Researcher: How can a small protein cover exposed hydrophobic side chains while satisfying the charges scattered among them? That is the problem at this site on protocatechuate 3,4-dioxygenase subunit alpha.

The target is: MEKKFLQTPSQTVGPYFAYGLTPEQYGYDFKSLVANELISPLHPEAIIVKGRVLDGNGEVIPDAMVELWHKDNEQEGFGRFGTGTLPGNEYLFYALKPQSVDCNAPYFSLIVFMRGQLIHSYTRIYFADEESLNEKDSVLNQIPEDRRNTLIASKTGNVYQFDVHMQGDNETVFFEV

The starting 67-residue minibinder is: GEDDEEVTPYVRYDDNGNVIWALIIIDYIDDDEEYIIATRYIWEFDDDTGELTYSERTYLKEDEIEV

Computed backbone of the complex, before any changes:
Amino acid sequence: MEKKFLQTPSQTVGPYFAYGLTPEQYGYDFKSLVANELISPLHPEAIIVKGRVLDGNGEVIPDAMVELWHKDNEQEGFGRFGTGTLPGNEYLFYALKPQSVDCNAPYFSLIVFMRGQLIHSYTRIYFADEESLNEKDSVLNQIPEDRRNTLIASKTGNVYQFDVHMQGDNETVFFEV
Amino acid sequence: GEDDEEVTPYVRYDDNGNVIWALIIIDYIDDDEEYIIATRYIWEFDDDTGELTYSERTYLKEDEIEV
């Protein structure tokens, strides 16, 4: 099996792992699995990044795998979460908000893997409370103005909501890698 | 987006100050329906060495939540 061994540092167990929870994840050793806690959930500066992966009809996709990544001058972080994990099929991460790099807006990289797809979708999560830096961000400025909002997570308290629209009129902007 | 979101952490400590239990509840309303995400963490430490010996993360259903 030559596909996708480059996706994660953990061993790939096939497409059924993307359904999320197995009995091993509820009460077993987490050392061998990539988790969704990029920082302690109890850290006083932790933020929550959550959302849904939606199809062209606006229906939640329950069998996607979502990866969150960032690197700034202070740290880097990586997390993974299957949308089959929670009853509402949201992905969920605990992280520190990234810092700005080179006067550009802070952002997370988000990678979506869909069941039955041989490729993955890359996007970025920008933050609604970074208006000044978002306005100056070199990547956002290359995107048509009426499409930029698809990359901006809404904020309530320490929770950032970011829904990924895989298709349709509100399709999220995706990038080639 | 979510208009009303609340995050409530509950934490328990052992006599040495270690966190041994946490329950994190994310509570929000979408289209007049309430949604809850509840995650329970358990940590156990060796009494002699202070070393972490067990850890657990569990996503709870609403009827499984105990504070």

Modeller: Every structure here is a computed model, and every outcome a prediction rather than a measurement. Each step makes replacements in the reference, the best binder so far, and is compared with it.

Researcher: What does Y35R do? Tyr35, on binder strand 3, has no steady target contact.

Modeller: It is predicted to destabilize the complex strongly, leaving no reliable pose. The contacts don't explain why.

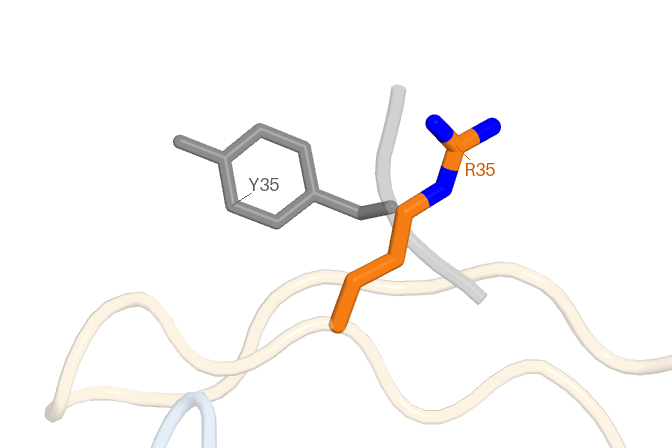
Y35R is laid onto the reference pose, with the old side chain gray, the new one orange and no target residue near enough to appear in blue. Dashes in these pictures mark polar contacts in a single prediction; a bond that most other predictions lack is treated as absent in the text.

Researcher: And E5I? Glu5, on strand 1, forms a salt bridge with target Lys50 and rests against target Thr156 and Val159.

Modeller: This is predicted to stabilize the complex and becomes the reference. Ile5 gives up the salt bridge but keeps both other partners, whose methyl groups probably suit a nonpolar neighbour.

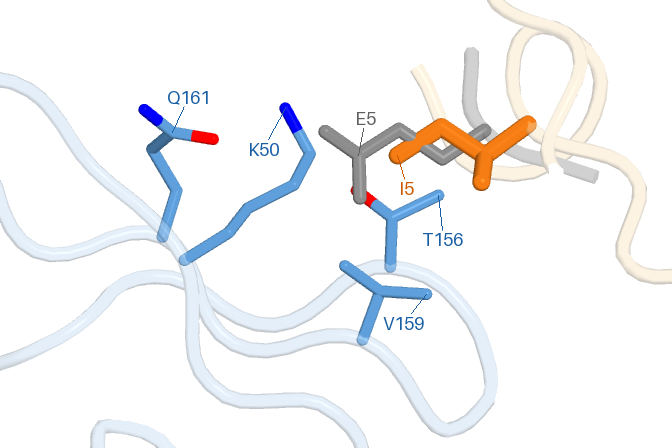
E5I is shown with target Lys50, Thr156, Val159 and Gln161.

Researcher: Trp43, on strand 3, only grazes target Leu42. What about W43V?

Modeller: A large destabilization is predicted, and the binder's placement becomes uncertain. So slight a contact hardly explains that; perhaps the indole supports the binder's own fold.

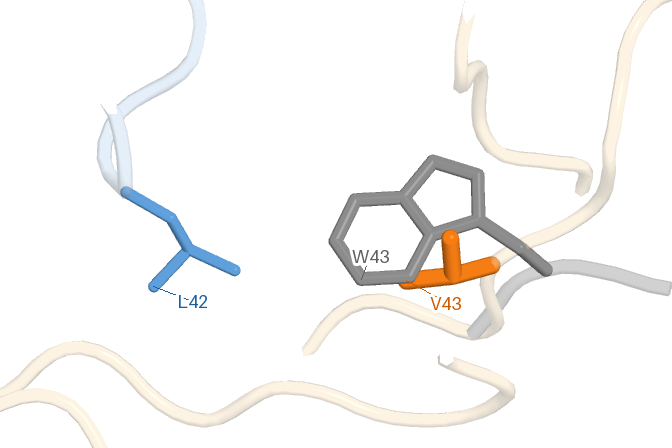
W43V is overlaid on the reference pose near target Leu42.

Researcher: I24V shortens a strand 2 residue lying against target Pro41 and Tyr94. What follows?

Modeller: The replacement is predicted to destabilize the complex. Val24 reaches only Pro41, suggesting that isoleucine's extra carbon helps span the patch. Binder Tyr28 also loses its packing with target Lys50, and binder Tyr59 its hydrogen bond to target Asn36.

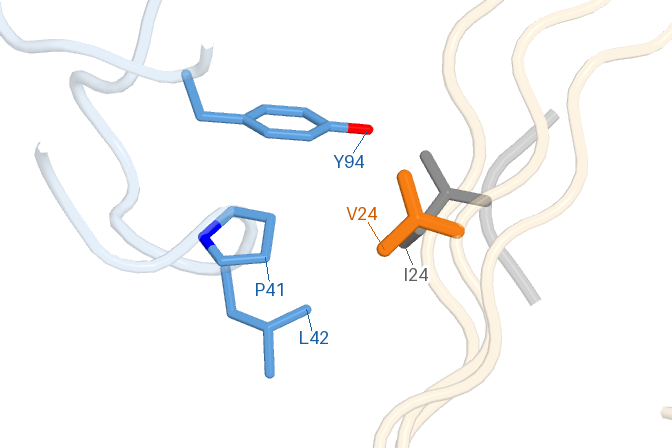
I24V is shown with target Pro41, Leu42 and Tyr94.

Researcher: How about G1A, V11Y and Y59I together? Gly1 has no steady partner, Val11 meets target Leu42, and Tyr59, on strand 4, hydrogen-bonds to target Asn36 while covering target Phe81 and Leu86.

Modeller: They are predicted to destabilize the complex greatly, with no dependable pose. Crowding at 11 or losing the ring at 59 could contribute, but neither is isolated.

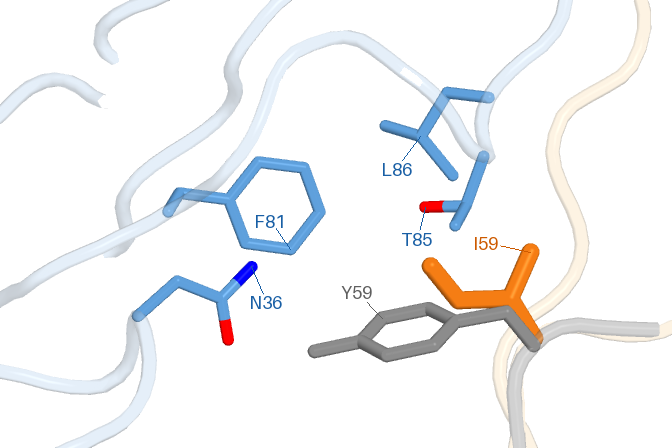
Y59I is overlaid on the reference pose near target Asn36, Phe81, Thr85 and Leu86.

Researcher: And I5R, Y28R and Y59W? Ile5 touches target Thr156 and Val159, Tyr28 touches target Lys50 and hydrogen-bonds to target Glu90, and Tyr59 sits as before.

Modeller: Strong destabilization is predicted, and no clear arrangement emerges. Target Lys50 might repel the arginines, though the tryptophan could also be responsible.

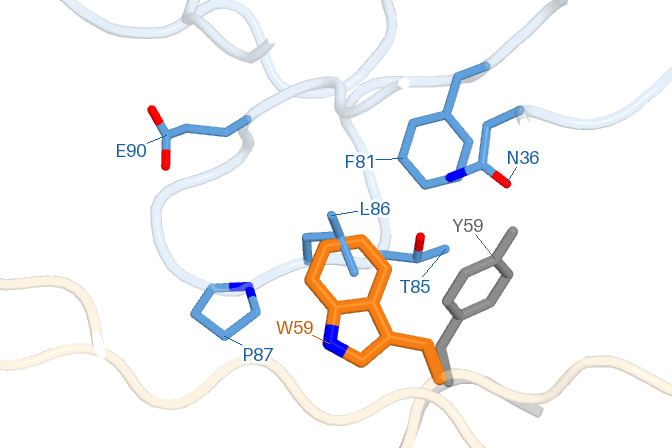
Y59W is overlaid on the reference pose near target residues including Asn36, Phe81 and Leu86.

Researcher: Tyr41, on strand 3, lies against target Glu37 and Pro41, hydrogen-bonding to the former. What does Y41E do?

Modeller: It is predicted to destabilize the complex severely, leaving the pose unresolved. It likely sacrifices ring packing while bringing two negative charges together.

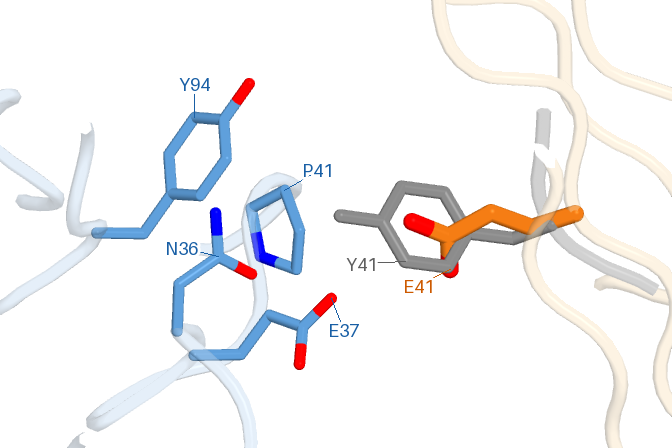
Y41E is overlaid on the reference pose near target Asn36, Glu37, Pro41 and Tyr94.

Researcher: What of R57K? Arg57, on strand 4, contacts target Ala35 and Glu37, forming a salt bridge with the latter.

Modeller: Lysine is predicted to stabilize the complex and is carried forward. In a shifted pose, Lys57 keeps the packing and salt bridge with Glu37 and adds a hydrogen bond to target Asn36. Its compact charged tip may fit this loop better.

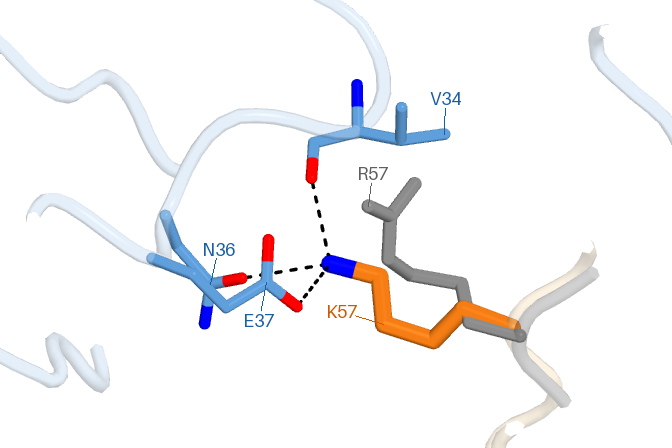
R57K is shown with target Val34, Asn36 and Glu37, the old binder laid onto the new pose.

Researcher: Ile37, on strand 3, rests on target Leu86. How does I37L fare?

Modeller: It is predicted to destabilize the complex sharply. The pose moves, Leu37 only brushes Leu86, and binder Asp30 loses its salt bridge to target Arg52. Isoleucine's branching near the backbone probably suits both the strand and this contact.

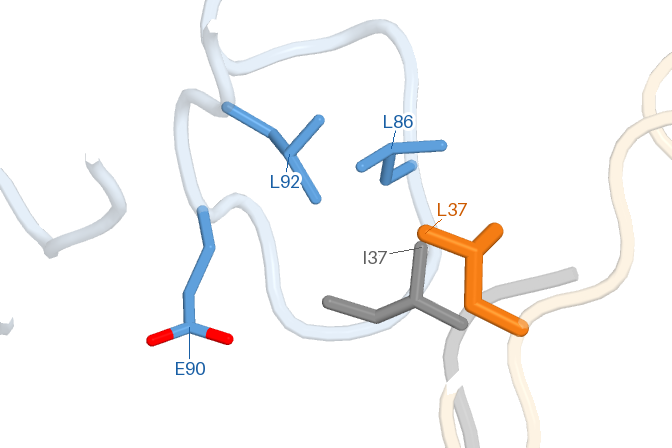
I37L is shown with target Leu86, Glu90 and Leu92.

Researcher: And D14V, at a loop residue without a lasting target contact?

Modeller: The prediction is a much less stable complex with no trustworthy pose. Interface contacts offer no explanation, although aspartate often supports turns that valine fits poorly.

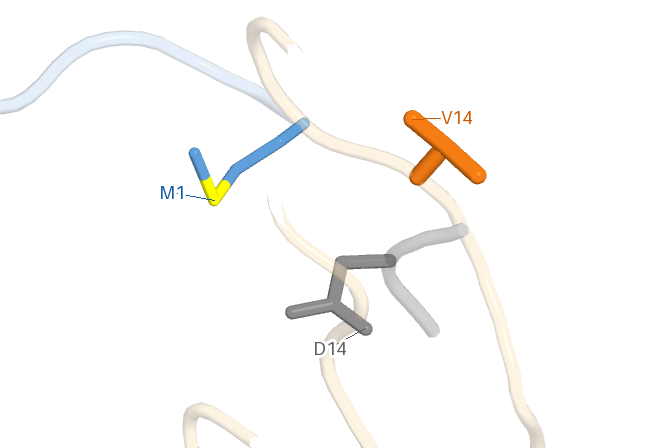
D14V is overlaid on the reference pose near target Met1.

Researcher: Asp3, also in a loop, just skims target Thr156. What about D3I?

Modeller: Predicted stability is essentially unchanged, so the reference stays. Ile3 still skims Thr156. As the pose shifts, binder Tyr35 gains hydrogen bonds to target Lys50 and Glu90, while binder Tyr28 and Asp30 lose their links to target Glu90 and Arg52, respectively. These changes may cancel.

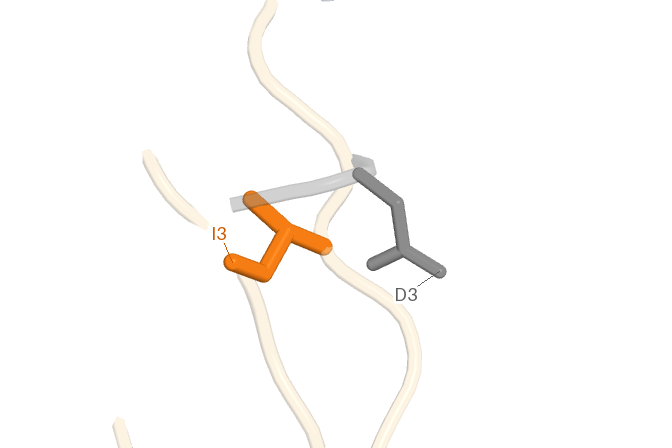
D3I is shown with the old binder laid onto the new pose and no target residue close enough to draw.

Researcher: What happens with I5L, I20L and D30N? Ile5 meets target Thr156 and Val159, Ile20 has no steady partner, and Asp30 pairs with target Arg52.

Modeller: Together they are predicted to destabilize the complex heavily, and the binder cannot be placed reliably. Neutralizing Asp30 is a plausible cause, but either leucine could matter.

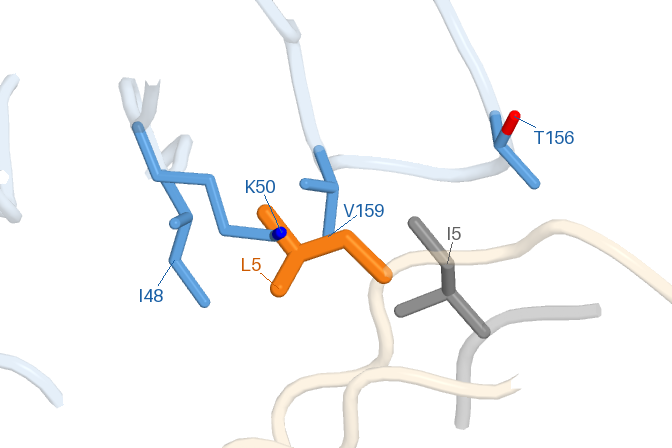
I5L is overlaid on the reference pose near target Ile48, Lys50, Thr156 and Val159.

Researcher: And D3Y, P9K and Y41W? Asp3 grazes target Thr156, Pro9 on strand 1 grazes target Leu42, and Tyr41 engages target Glu37 and Pro41.

Modeller: This step is predicted to stabilize the complex and gives the new reference. Tyr3 lightly touches target Ser154, Thr156 and Gln161, and Lys9 hydrogen-bonds to the backbone of target Pro41. Trp41 keeps tyrosine's contacts and also reaches target Tyr94.

The pose shifts too. Binder Glu33 pairs with target Arg52, binder Tyr35 packs against target Glu90 and takes over binder Tyr28's hydrogen bond to it, and Lys57 loses its packing with target Glu37. A larger ring or a more regular strand without proline could help, but no replacement earns the credit alone.

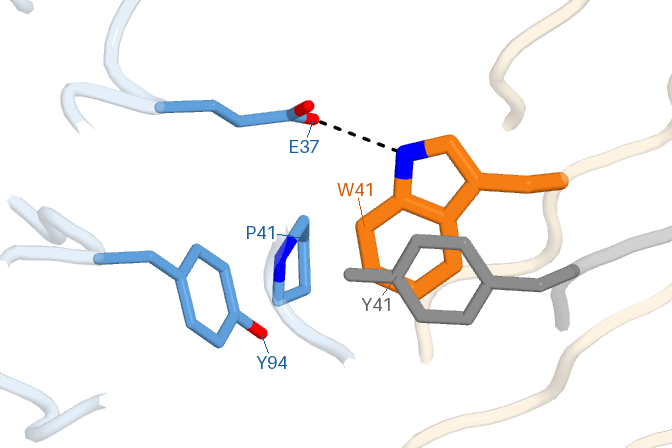
Y41W is shown with target Glu37, Pro41 and Tyr94.

Researcher: What does E33D do, given Glu33's salt bridge from strand 3 to target Arg52?

Modeller: It is predicted to destabilize the complex greatly, with no settled pose. The charge is the same, so aspartate may simply be too short.

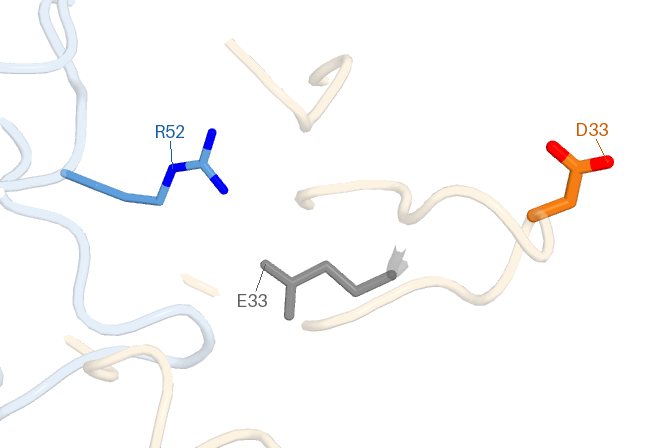
E33D is overlaid on the reference pose near target Arg52.

Researcher: Phe45, on the same strand, leans on target Gln25. How about F45G?

Modeller: Severe destabilization is predicted, and the new contacts are uncertain. Glycine removes the packing surface and probably loosens the strand.

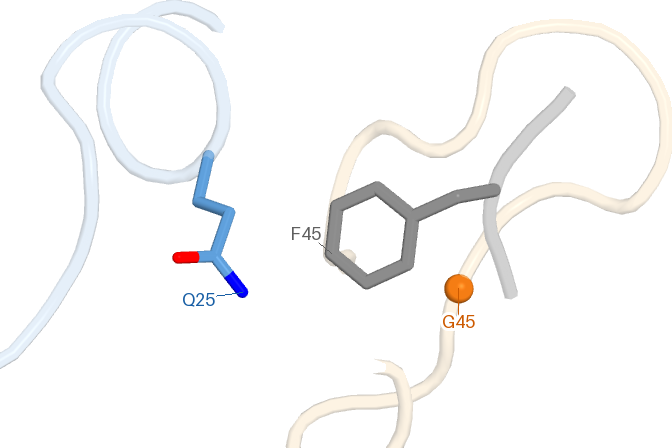
F45G is overlaid on the reference pose near target Gln25.

Researcher: And I26W, where strand 2 meets target Ile48?

Modeller: Tryptophan is predicted to destabilize the complex strongly, leaving no convincing pose. The indole is probably too bulky to lie against the target's sheet here.

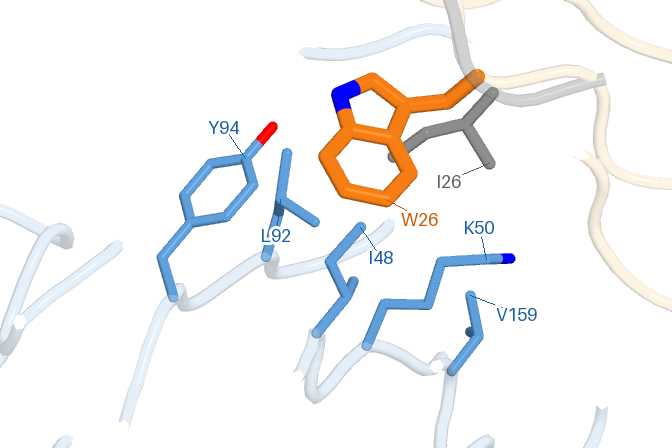
I26W is overlaid on the reference pose near target Ile48, Lys50, Leu92, Tyr94 and Val159.

Researcher: Tyr59 now covers target Phe81, Thr85 and Leu86. What does Y59L do?

Modeller: It is predicted to destabilize the complex. Leu59 retains only Leu86, suggesting that tyrosine's shape spans this patch better. That fits the earlier isoleucine and tryptophan variants, though both carry other replacements.

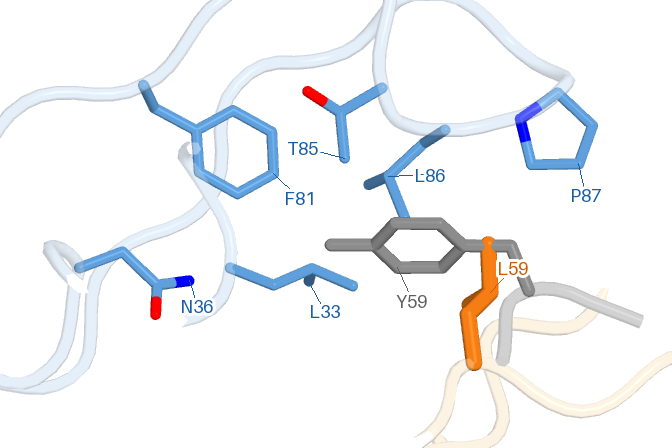
Y59L is shown with target residues including Phe81, Thr85 and Leu86.

Researcher: What about W41K? Trp41 hydrogen-bonds to target Glu37 and lies across it, Pro41 and Tyr94.

Modeller: A large destabilization is predicted, without a credible pose. Since both glutamate and lysine fare poorly here, aromatic surface probably matters more than charge.

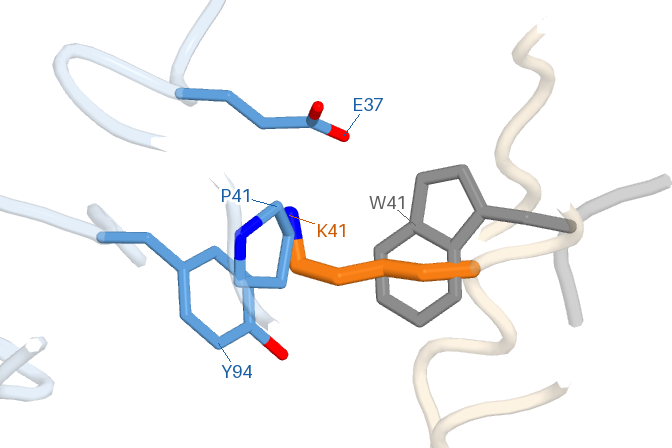
W41K is overlaid on the reference pose near target Glu37, Pro41 and Tyr94.

Researcher: Which design comes out best overall?

Modeller: The one carrying D3Y, E5I, P9K, Y41W and R57K. Together these are predicted to stabilize the complex greatly relative to the start, with a confidently modelled interface.

Its sequence is: GEYDIEVTKYVRYDDNGNVIWALIIIDYIDDDEEYIIATRWIWEFDDDTGELTYSEKTYLKEDEIEV

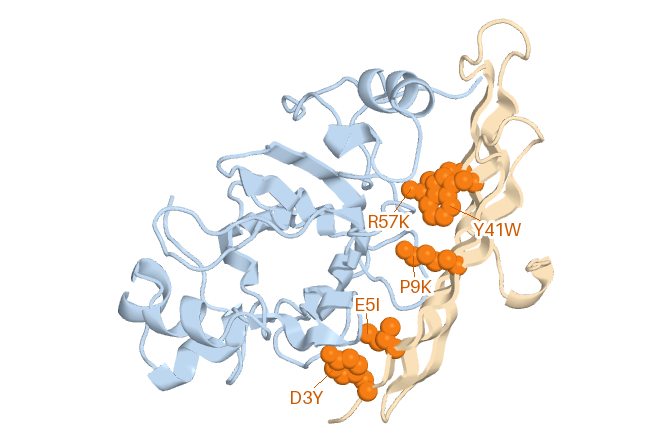
The final complex shows the target in pale blue, the binder in pale orange and side chains that differ from the start as orange spheres.

Researcher: What does this target want from a binder?

Modeller: The predictions favor closely fitted nonpolar side chains: Ile5 on target Thr156 and Val159, Ile24 on target Pro41 and Tyr94, Val7 and Ile26 on target Ile48, and Ile37 on target Leu86. Binder Val11, Val19 and Ala22 surround target Leu42. Aromatic rings are favored at binder positions 41, 45 and 59.

Among polar contacts, they favor Lys57 for target Asn36 and Glu37, Glu33 for target Arg52, and Tyr35 for target Glu90, with Lys9 reaching the target backbone.

They disfavor charge at binder position 41, a bulky ring at 26, shortening at 24 or 33, and altered branching at 37. They also favor keeping binder Asp14 and Trp43, although neither makes much contact with the target.